Engineer: A lone tryptophan sits in the mostly helical site on our target, an HPt domain-containing protein from Flavihumibacter. The binder is a nanobody.

Target sequence: MPVMKTETFDFSAVFDSAYLLEVHDNDLNAIAEIFMTAHEQIINEIHLSKPFAERGDAESLRQRFHRIKPLWGFSGLHYWQQHVQVFEDFCCRKPDRENLKESYHRLIQQMEIGLNLLEMESNRLKNHLH

Starting nanobody: EVQLVESGGGLVEAGGSLRLSCVASGLTPEDVILAWFRQVPGQEREFVSHIFRKEPSPYYADSVKGRFTISRDNAKNAMYLQMNELKPDDTAVYYCAAVDLSSGRRRRYPGRAFWGQGTQVTVSS

Co-folded model of the target and the binder:
Amino acid sequence: MPVMKTETFDFSAVFDSAYLLEVHDNDLNAIAEIFMTAHEQIINEIHLSKPFAERGDAESLRQRFHRIKPLWGFSGLHYWQQHVQVFEDFCCRKPDRENLKESYHRLIQQMEIGLNLLEMESNRLKNHLH
Amino acid sequence: EVQLVESGGGLVEAGGSLRLSCVASGLTPEDVILAWFRQVPGQEREFVSHIFRKEPSPYYADSVKGRFTISRDNAKNAMYLQMNELKPDDTAVYYCAAVDLSSGRRRRYPGRAFWGQGTQVTVSS
């Protein structure tokens, strides 16, 4: 008997599933692609941001993180989107190098949790669709 | 006020086991991710494992997968890390963390990550 494609997916409560389904027109394949793309791009931007954190370049950090903020949002992970916004606002206040680095590392640790959850959900959704 | 208290660390020989505990107080939201991190002095803090209190879906760093098991007891507001087949490279201060995903005010500046004081794990060869 062939494996039947189900019409629904039970998203983890971490994700805003109502938002995801509404914004992506209930297209689970599109959502799966968004999860994979967001995961990859956020990791890359974090990597590229490290030199700016080390030298205390708040404006460059703000600009890099501004680019990843919508990726969290489109993934339905509003908690992390909000924390990126808080960090951008902090950068606008031109903190000294040590305070900037401390705030940056705290954000990176939180984002690592979000990235793990995104990877888990991406895998769950891919398995559901196959 | 949220407080996280780790316990169960100590000195153990390579190949041995330890069970870490993290007891949280003041933590009331159901939407909380509990996590373990570890840190060797002079190095960046390293992710170990996390679990979402609402769902039993644990996640592990590759370096500990198959050796460590995270679990929770929601009634006791506690999280555990069973560490088996310990290696000298597992020597670190282990921190419990909580990420509060508060759903009541999505636009408020947050719920924060909360950290415990850490418990030392030392694995001798």
């Amino acid at each position: 008997m062939p494996v039947m494609k189900t019409e629904t997916f039970d998203f983890s409560a971490v994700f805003d599933s109502a938002y995801l389904l509404e914004v992506h027109d209930n297209d689970l394949n599109a959502i799966a692609e968004i999860f994979m793309t967001a995961h990859e791009q956020i990791i890359n931007e974090i990597h590229l941001s490290k030199p700016f954190a080390e030298r205390g370049d708040a404006e460059s950090l703000r600009q890099r993180f501004h680019r990843i903020k919508p990726l969290w949002g489109f993934s339905g992970l509003h908690y992390w989107q909000q924390h990126v916004q808080v960090f951008e606002d902090f950068c606008c206040r031109k903190p000294d190098r040590e305070n900037l680095k401390e705030s940056y590392h705290r954000l990176i640790q939180q984002m690592e949790i979000g990235l793990n959850l995104l990877e888990m959900e991406s895998n769950r959704l891919k398995n559901h669709l196959h | 006020e949220v407080q996280l208290v780790e316990s169960g660390g100590g000195l153990v020989e390579a190949g041995g086991s330890l069970r870490l505990s993290c007891v949280a107080s003041g933590l009331t939201p159901e939407d909380v991710i509990l996590a373990w991190f570890r840190q060797v002095p002079g190095q960046e803090r390293e992710f170990v494992s996390h679990i979402f209190r609402k769902e039993p879906s644990p996640y592990y760093a590759d370096s500990v997968k198959g050796r460590f098991t995270i679990s929770r007891d929601n009634a006791k507001n506690a999280m555990y890390l069973q560490m088996n087949e310990l290696k000298p490279d597992d020597t670190a201060v282990y921190y419990c963390a909580a990420v509060d995903l508060s759903s009541g005010r999505r636009r408020r500046y947050p719920g924060r990550a909360f950290w415990g004081q850490g418990t030392q794990v030392t694995v001798s060869s």

How do they fit together?

Analyst: Numbering runs sequentially along each chain, with no antibody scheme. The nanobody's CDR3 lies against target Tyr79, Trp80, His83 and Gln110. CDR2 reaches the target's Ser12 to Val14 loop and the helix running through Ile113 to Met120, which framework residues also touch. All the structures and outcomes here are computed, and none is measured experimentally.

Engineer: Is the mutant with tyrosine 109 to arginine, in CDR3, a stronger binder?

Analyst: No, it's predicted to be far weaker. Binder Tyr109 has no steady target contact, yet with arginine the complex has no reliable pose. The added positive charge or a change in loop shape may be responsible, but no lost contact explains it.

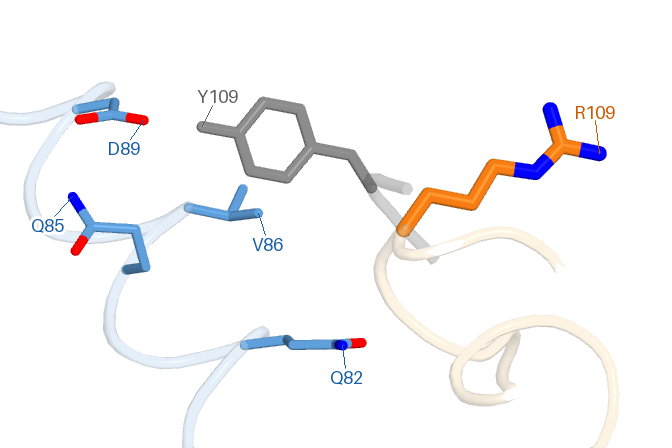
Tyrosine 109 to arginine near target Gln82, Gln85, Val86 and Asp89, with the old side chain gray, the new one orange and target residues blue. The close-ups each come from a single predicted structure, whose polar contacts are dashed; the discussion ignores those that don't recur across predictions.

Engineer: What do arginine 106 to valine and alanine 113 to isoleucine, both in CDR3, do to target engagement?

Analyst: Engagement is predicted to weaken. Binder Val106 rests on target Tyr79, where the arginine has no lasting contact, and binder residue 113 touches target Gln110 either way. The extra hydrophobic contact doesn't translate into a gain, and the two mutations' effects can't be separated.

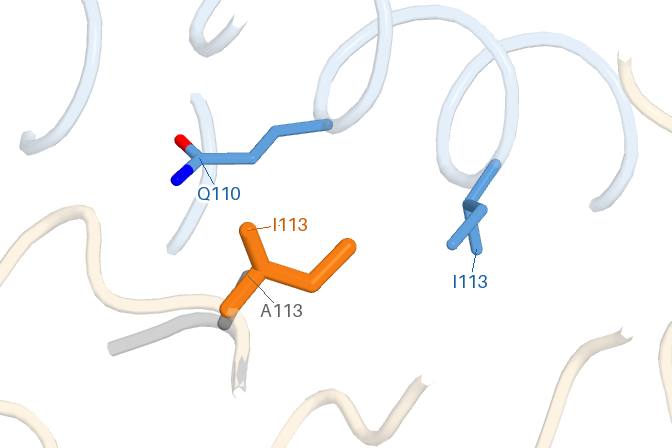
Alanine 113 to isoleucine, with target Gln110 and Ile113.

Engineer: Is the effect of arginine 107 to isoleucine on affinity positive, negative or null?

Analyst: Positive, in the prediction. Neither side chain holds a steady target contact from this CDR3 position, so the contacts leave the gain unexplained. Removing a charge from an arginine-rich loop may help it settle. This mutant becomes the baseline.

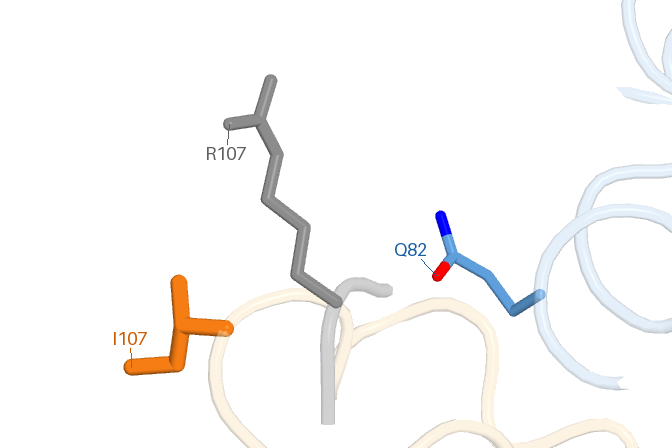
Arginine 107 to isoleucine, with target Gln82.

Engineer: True or false: histidine 50 to serine favors binding relative to the baseline.

Analyst: False; it's expected to disfavor binding heavily. In CDR2, His50 lies against target Ile113, Asn116 and Leu117 and hydrogen-bonds to Asn116. With serine, no dependable pose emerges. Serine can hydrogen-bond too, but is presumably too short to fill the ring's place against the helix.

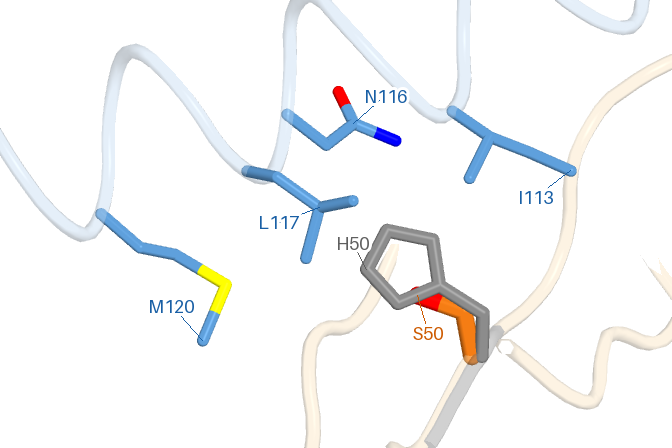
Histidine 50 to serine, overlaid on the earlier pose, with target Ile113, Asn116, Leu117 and Met120.

Engineer: Does glycine 104 to arginine improve, impair or maintain binding?

Analyst: It likely impairs it, and badly. This CDR3 position has no steady target contact before or after. Elsewhere, binder Glu55 loses its hydrogen bond to the backbone of target Ala13 and sits near the like charge of target Glu121. That suggests an indirect effect, though the cause is uncertain.

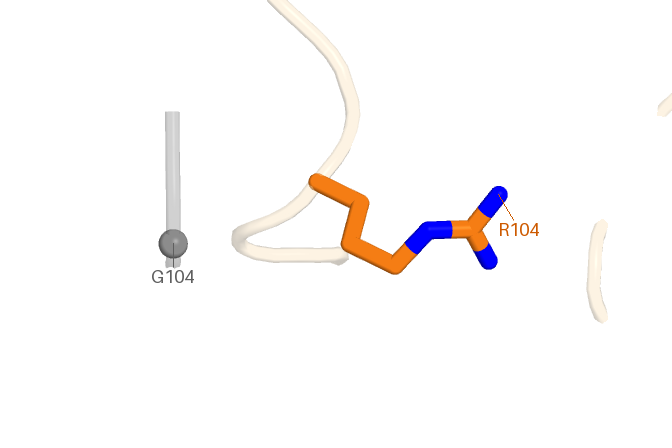
Glycine 104 to arginine, with the old binder overlaid on the new pose and no target residue near enough to draw.

Engineer: Is tyrosine 109 to aspartate neutral for binding?

Analyst: No, it's predicted to be detrimental, though less so than arginine. Neither tyrosine nor aspartate touches the target consistently. With both charges faring worse, the ring may be helping to shape CDR3 in this baseline, but the contacts can't confirm that.

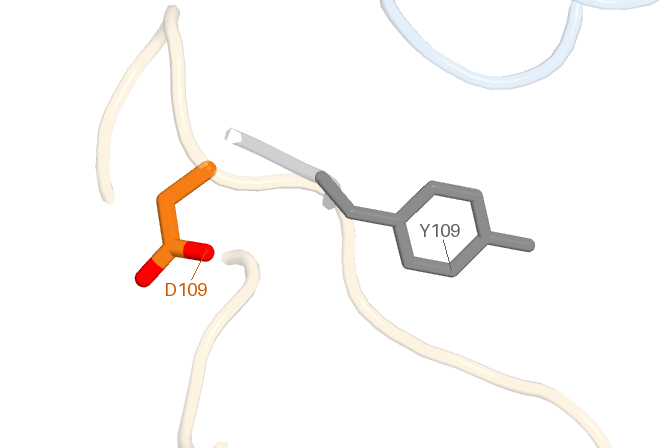
Tyrosine 109 to aspartate, with the old binder overlaid on the new pose and no target residue within drawing range.

Engineer: Do proline 58 to threonine and alanine 113 to isoleucine make a stronger binder?

Analyst: No, a much weaker one, as modelled. Binder residue 58, in CDR2, only grazes target Met120 in either form, and binder residue 113 stays on target Gln110. Binder Arg112 gains a backbone hydrogen bond to target Tyr79, while binder Ile33 comes off target Trp80. The interface shifts, but neither mutation can be singled out.

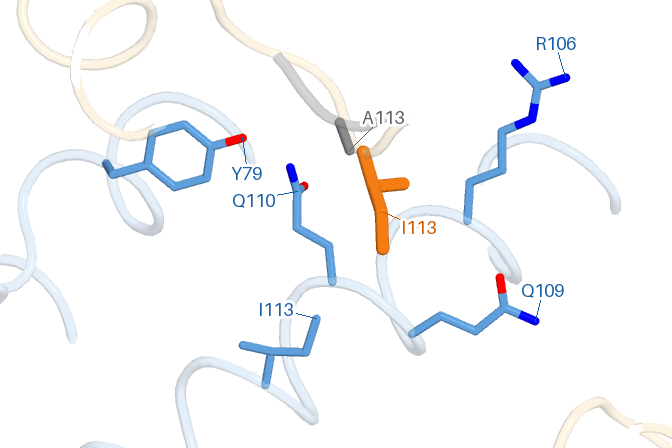
Alanine 113 to isoleucine, with target Tyr79, Arg106, Gln109, Gln110 and Ile113.

Engineer: Predict the consequence of tyrosine 59 to serine for target engagement.

Analyst: Probably far weaker engagement. Tyr59, in CDR2, lays its ring against target Asn116 and Met120 and hydrogen-bonds to target Glu119. The serine mutant has no convincing pose. It keeps a hydroxyl, but apparently lacks the reach and surface to do either job.

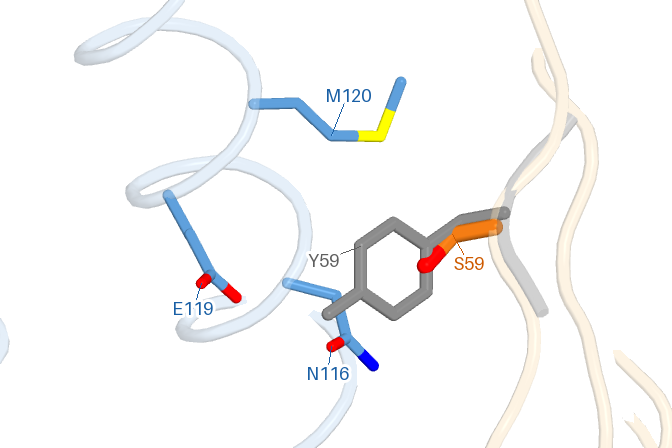
Tyrosine 59 to serine, with target Asn116, Glu119 and Met120.

Engineer: Is phenylalanine 52 to leucine positive, negative or null for affinity?

Analyst: Strongly negative, by prediction. Phe52, in CDR2, covers both Ala13 and Val14 of the target loop, whereas leucine reaches only Val14. Both side chains are hydrophobic, so shape and coverage seem to matter in this pose.

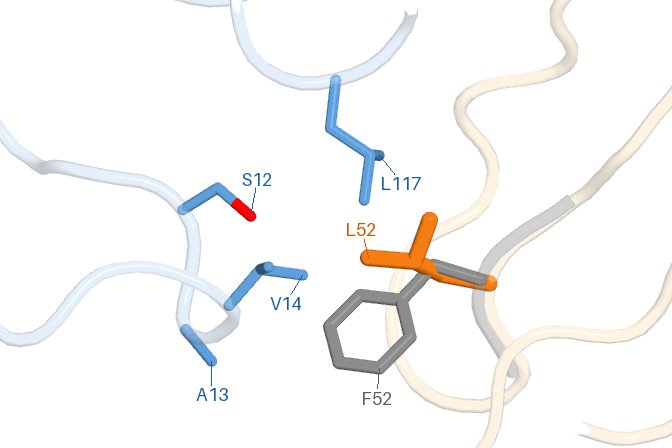
Phenylalanine 52 to leucine, with target Ser12, Ala13, Val14 and Leu117.

Engineer: True or false: tyrosine 59 to leucine with aspartate 100 to lysine favors binding.

Analyst: False; the pair is predicted to disfavor it greatly, and no reliable pose remains. Leucine can't reproduce Tyr59's hydrogen bond to target Glu119. Lysine reverses the charge at a CDR3 position that only brushes target Tyr79. Losing the tyrosine is a plausible cause, given the serine result, but the lysine may contribute.

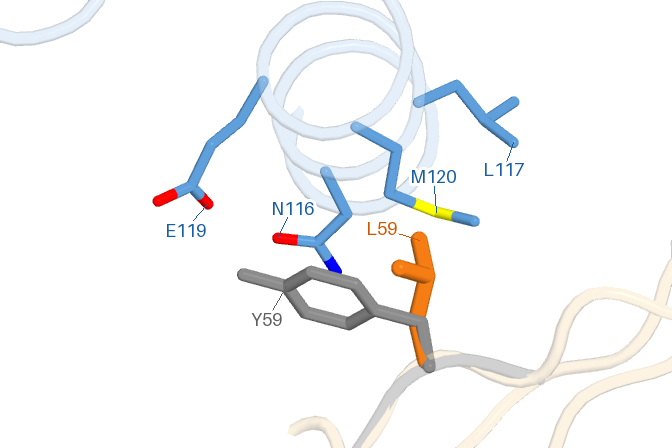
Tyrosine 59 to leucine, overlaid on the earlier pose, with target Asn116, Leu117, Glu119 and Met120.

Engineer: Estimate whether threonine 28 to isoleucine improves, impairs or maintains binding.

Analyst: It likely maintains it. This CDR1 position makes no steady contact with either side chain. Binder Ile107 picks up target Gln82 and binder Ile33 loses target Trp80, with little net effect. The baseline keeps its threonine.

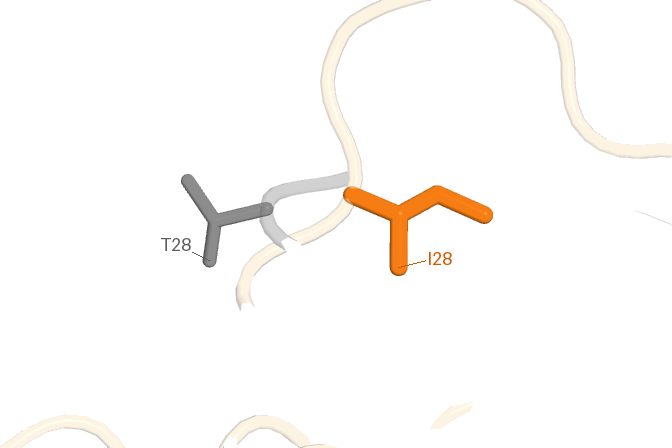
Threonine 28 to isoleucine, with no target residue close enough to show.

Engineer: Is glutamate 55 to aspartate plus leucine 101 to glycine a neutral change?

Analyst: No, it's computed to be highly detrimental, leaving no trustworthy pose. Glu55, in CDR2, touches target Ser12 and hydrogen-bonds to it and to the Ala13 backbone; aspartate is one carbon shorter. Leu101, in CDR3, nestles against target Val14, Tyr79 and Trp80, and glycine has no side chain to offer that hydrophobic cluster. Either loss could matter.

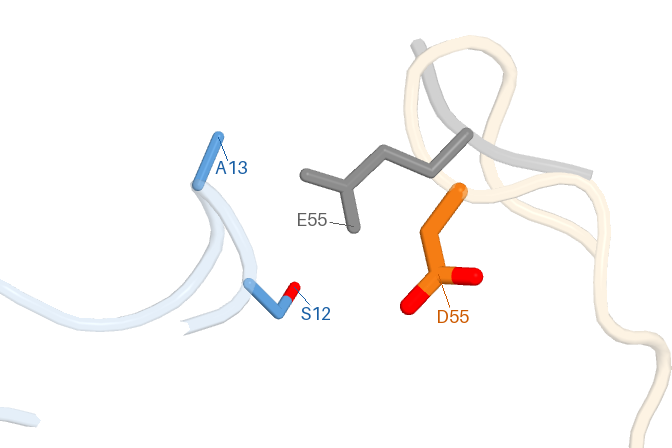
Glutamate 55 to aspartate, overlaid on the earlier pose, with target Ser12 and Ala13.

Engineer: Is the mutant with arginine 112 to aspartate and alanine 113 to isoleucine a stronger binder?

Analyst: Yes, it's predicted to be stronger. Binder Arg112 only skims target Tyr79, whereas Asp112 makes backbone hydrogen bonds to target His83 and Gln110. Binder Ile113 stays against Gln110, and binder Ile107 now lies on target Gln82, His83 and Val86. Binder Glu55 gives up its packing on target Ser12 and its bond to Ala13. CDR3 seems to seat more closely, perhaps helped by shedding more positive charge. Neither mutation appears alone, so the credit goes to the pair, and both join the baseline.

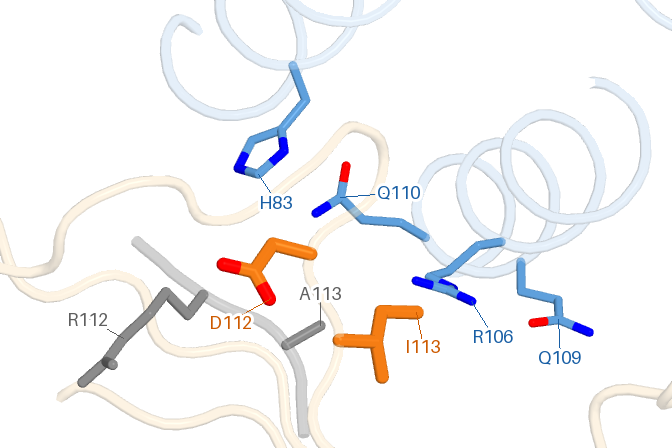
Arginine 112 to aspartate and alanine 113 to isoleucine, with the old binder overlaid on the new pose and target His83, Arg106, Gln109 and Gln110.

Engineer: What follows for engagement from valine 32 to alanine with glycine 104 to arginine?

Analyst: Probably no change. Neither position, one in CDR1 and one in CDR3, contacts the target steadily before or after. The earlier penalty for Arg104 evidently depends on context, whether the new baseline or the accompanying alanine. Neither mutation is kept.

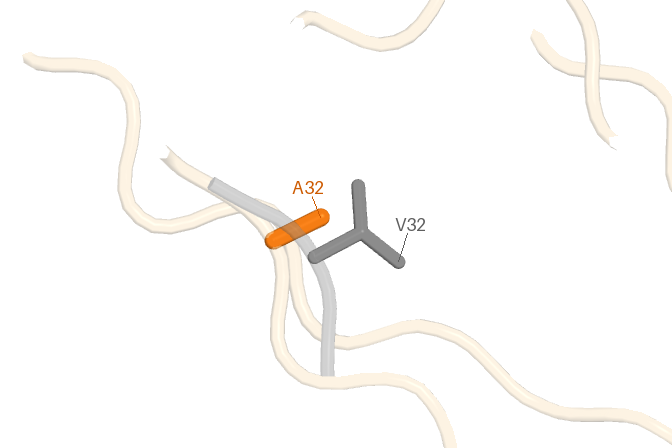
Valine 32 to alanine, with no target residue near enough to draw.

Engineer: Is the effect of tyrosine 59 to arginine positive, negative or null?

Analyst: Negative for predicted affinity. Arginine still lies along target Asn116 and Met120 and replaces the hydrogen bond to Glu119 with a salt bridge. Meanwhile, binder Asp112 loses its backbone bond to target His83. Complementary charge apparently doesn't make up for a rigid ring with a well-placed hydroxyl.

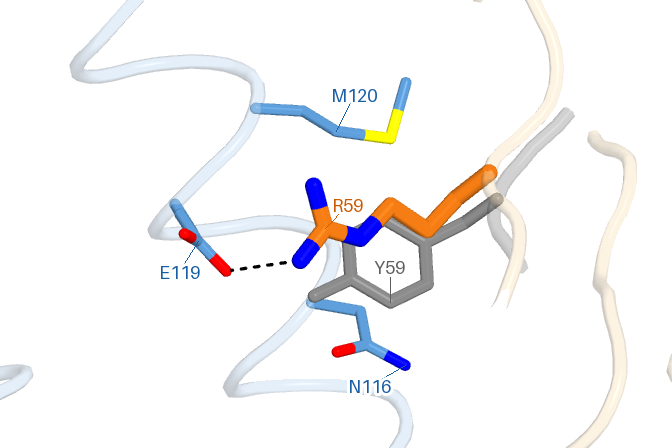
Tyrosine 59 to arginine, with target Asn116, Glu119 and Met120.

Engineer: True or false: proline 58 to threonine with glycine 104 to arginine favors binding.

Analyst: False; binding is expected to stay about the same. Binder residue 58 still just grazes target Met120, and residue 104 has no steady contact. Binder Ile33 gains target Leu117 and binder Glu55 recovers its loop contacts, while binder Asp112's bond to target His83 goes. Both mutations feature in large losses on the previous baseline, so this one may be more tolerant. It stays unchanged.

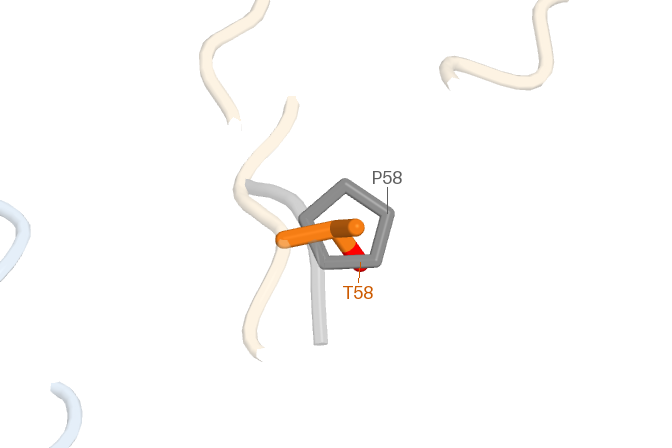
Proline 58 to threonine, with no target residue within drawing range.

Engineer: Do phenylalanine 52 to isoleucine and tyrosine 109 to glutamate improve, impair or maintain binding?

Analyst: They likely maintain it. In this baseline, binder Phe52 touches only target Val14; isoleucine keeps that and adds Leu117. Binder Tyr109 now rests on target Arg106, and glutamate preserves the contact while adding a salt bridge. Again Glu55 regains its loop contacts and Asp112 loses its bond to target His83. Both rings seem replaceable here, though one mutation could be offsetting the other. Neither is carried forward.

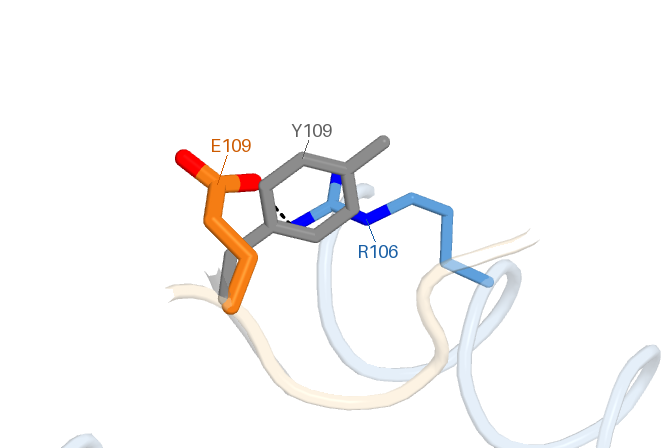
Tyrosine 109 to glutamate, with target Arg106.

Engineer: Is tyrosine 59 to tryptophan neutral?

Analyst: No, it's predicted to be detrimental. Tryptophan covers target Asn116 and Met120 but makes no hydrogen bond to Glu119. Taken with the other substitutions, this suggests the position needs both a flat ring and a hydroxyl at its tip.

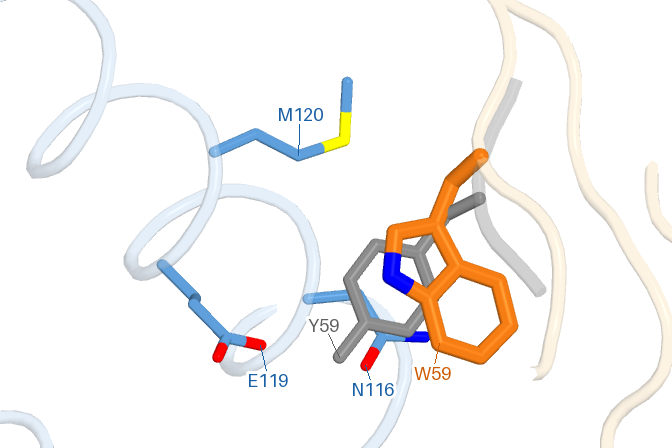
Tyrosine 59 to tryptophan, with target Asn116, Glu119 and Met120.

Engineer: Which design comes out best overall?

Analyst: The one carrying arginine 107 to isoleucine, arginine 112 to aspartate and alanine 113 to isoleucine. Its predicted binding is far better than the starting nanobody's, and its interface is modelled with confidence.

Final nanobody: EVQLVESGGGLVEAGGSLRLSCVASGLTPEDVILAWFRQVPGQEREFVSHIFRKEPSPYYADSVKGRFTISRDNAKNAMYLQMNELKPDDTAVYYCAAVDLSSGRRIRYPGDIFWGQGTQVTVSS

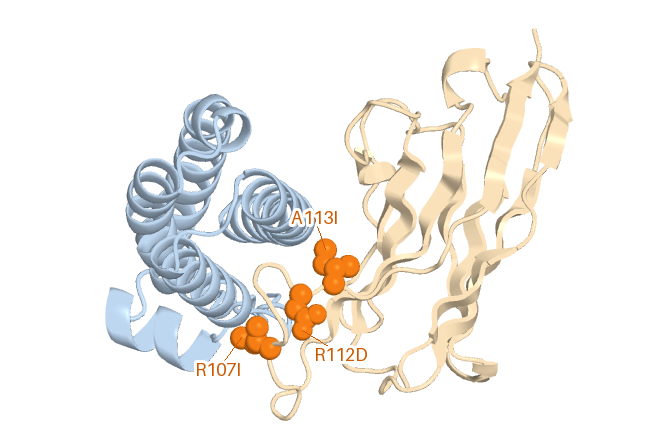
The whole final complex, with the target pale blue, the binder pale orange and the side chains that differ from the start as orange spheres.

Engineer: So what does this target want from a binder?

Analyst: Along the target helix from Ile113 to Met120, the predictions favor two rings from CDR2: His50 against target Ile113 and Leu117, and Tyr59 against Asn116 and Met120, bonded to Glu119. At target Val14, Tyr79 and Trp80, they favor hydrophobic cover from binder Ile33, Phe52, Val99 and Leu101, with Glu55 bonded to target Ser12 nearby. Of those five, only position 52 is tested alone.

In CDR3, they favor fewer arginines: hydrophobic Ile107 on target Gln82, His83 and Val86, and the Asp112 and Ile113 pair at target His83 and Gln110. Between them, binder Pro110 rests on target Val86, Phe87 and Phe90.

They argue against shrinking binder residue 50, replacing Tyr59, or shortening residues 55 and 101 together. Leucine at 52 and arginine or aspartate at 109 also fare poorly on the baselines where they appear. A new salt bridge is no guarantee of a predicted gain, and a position without direct contacts can still change the outcome.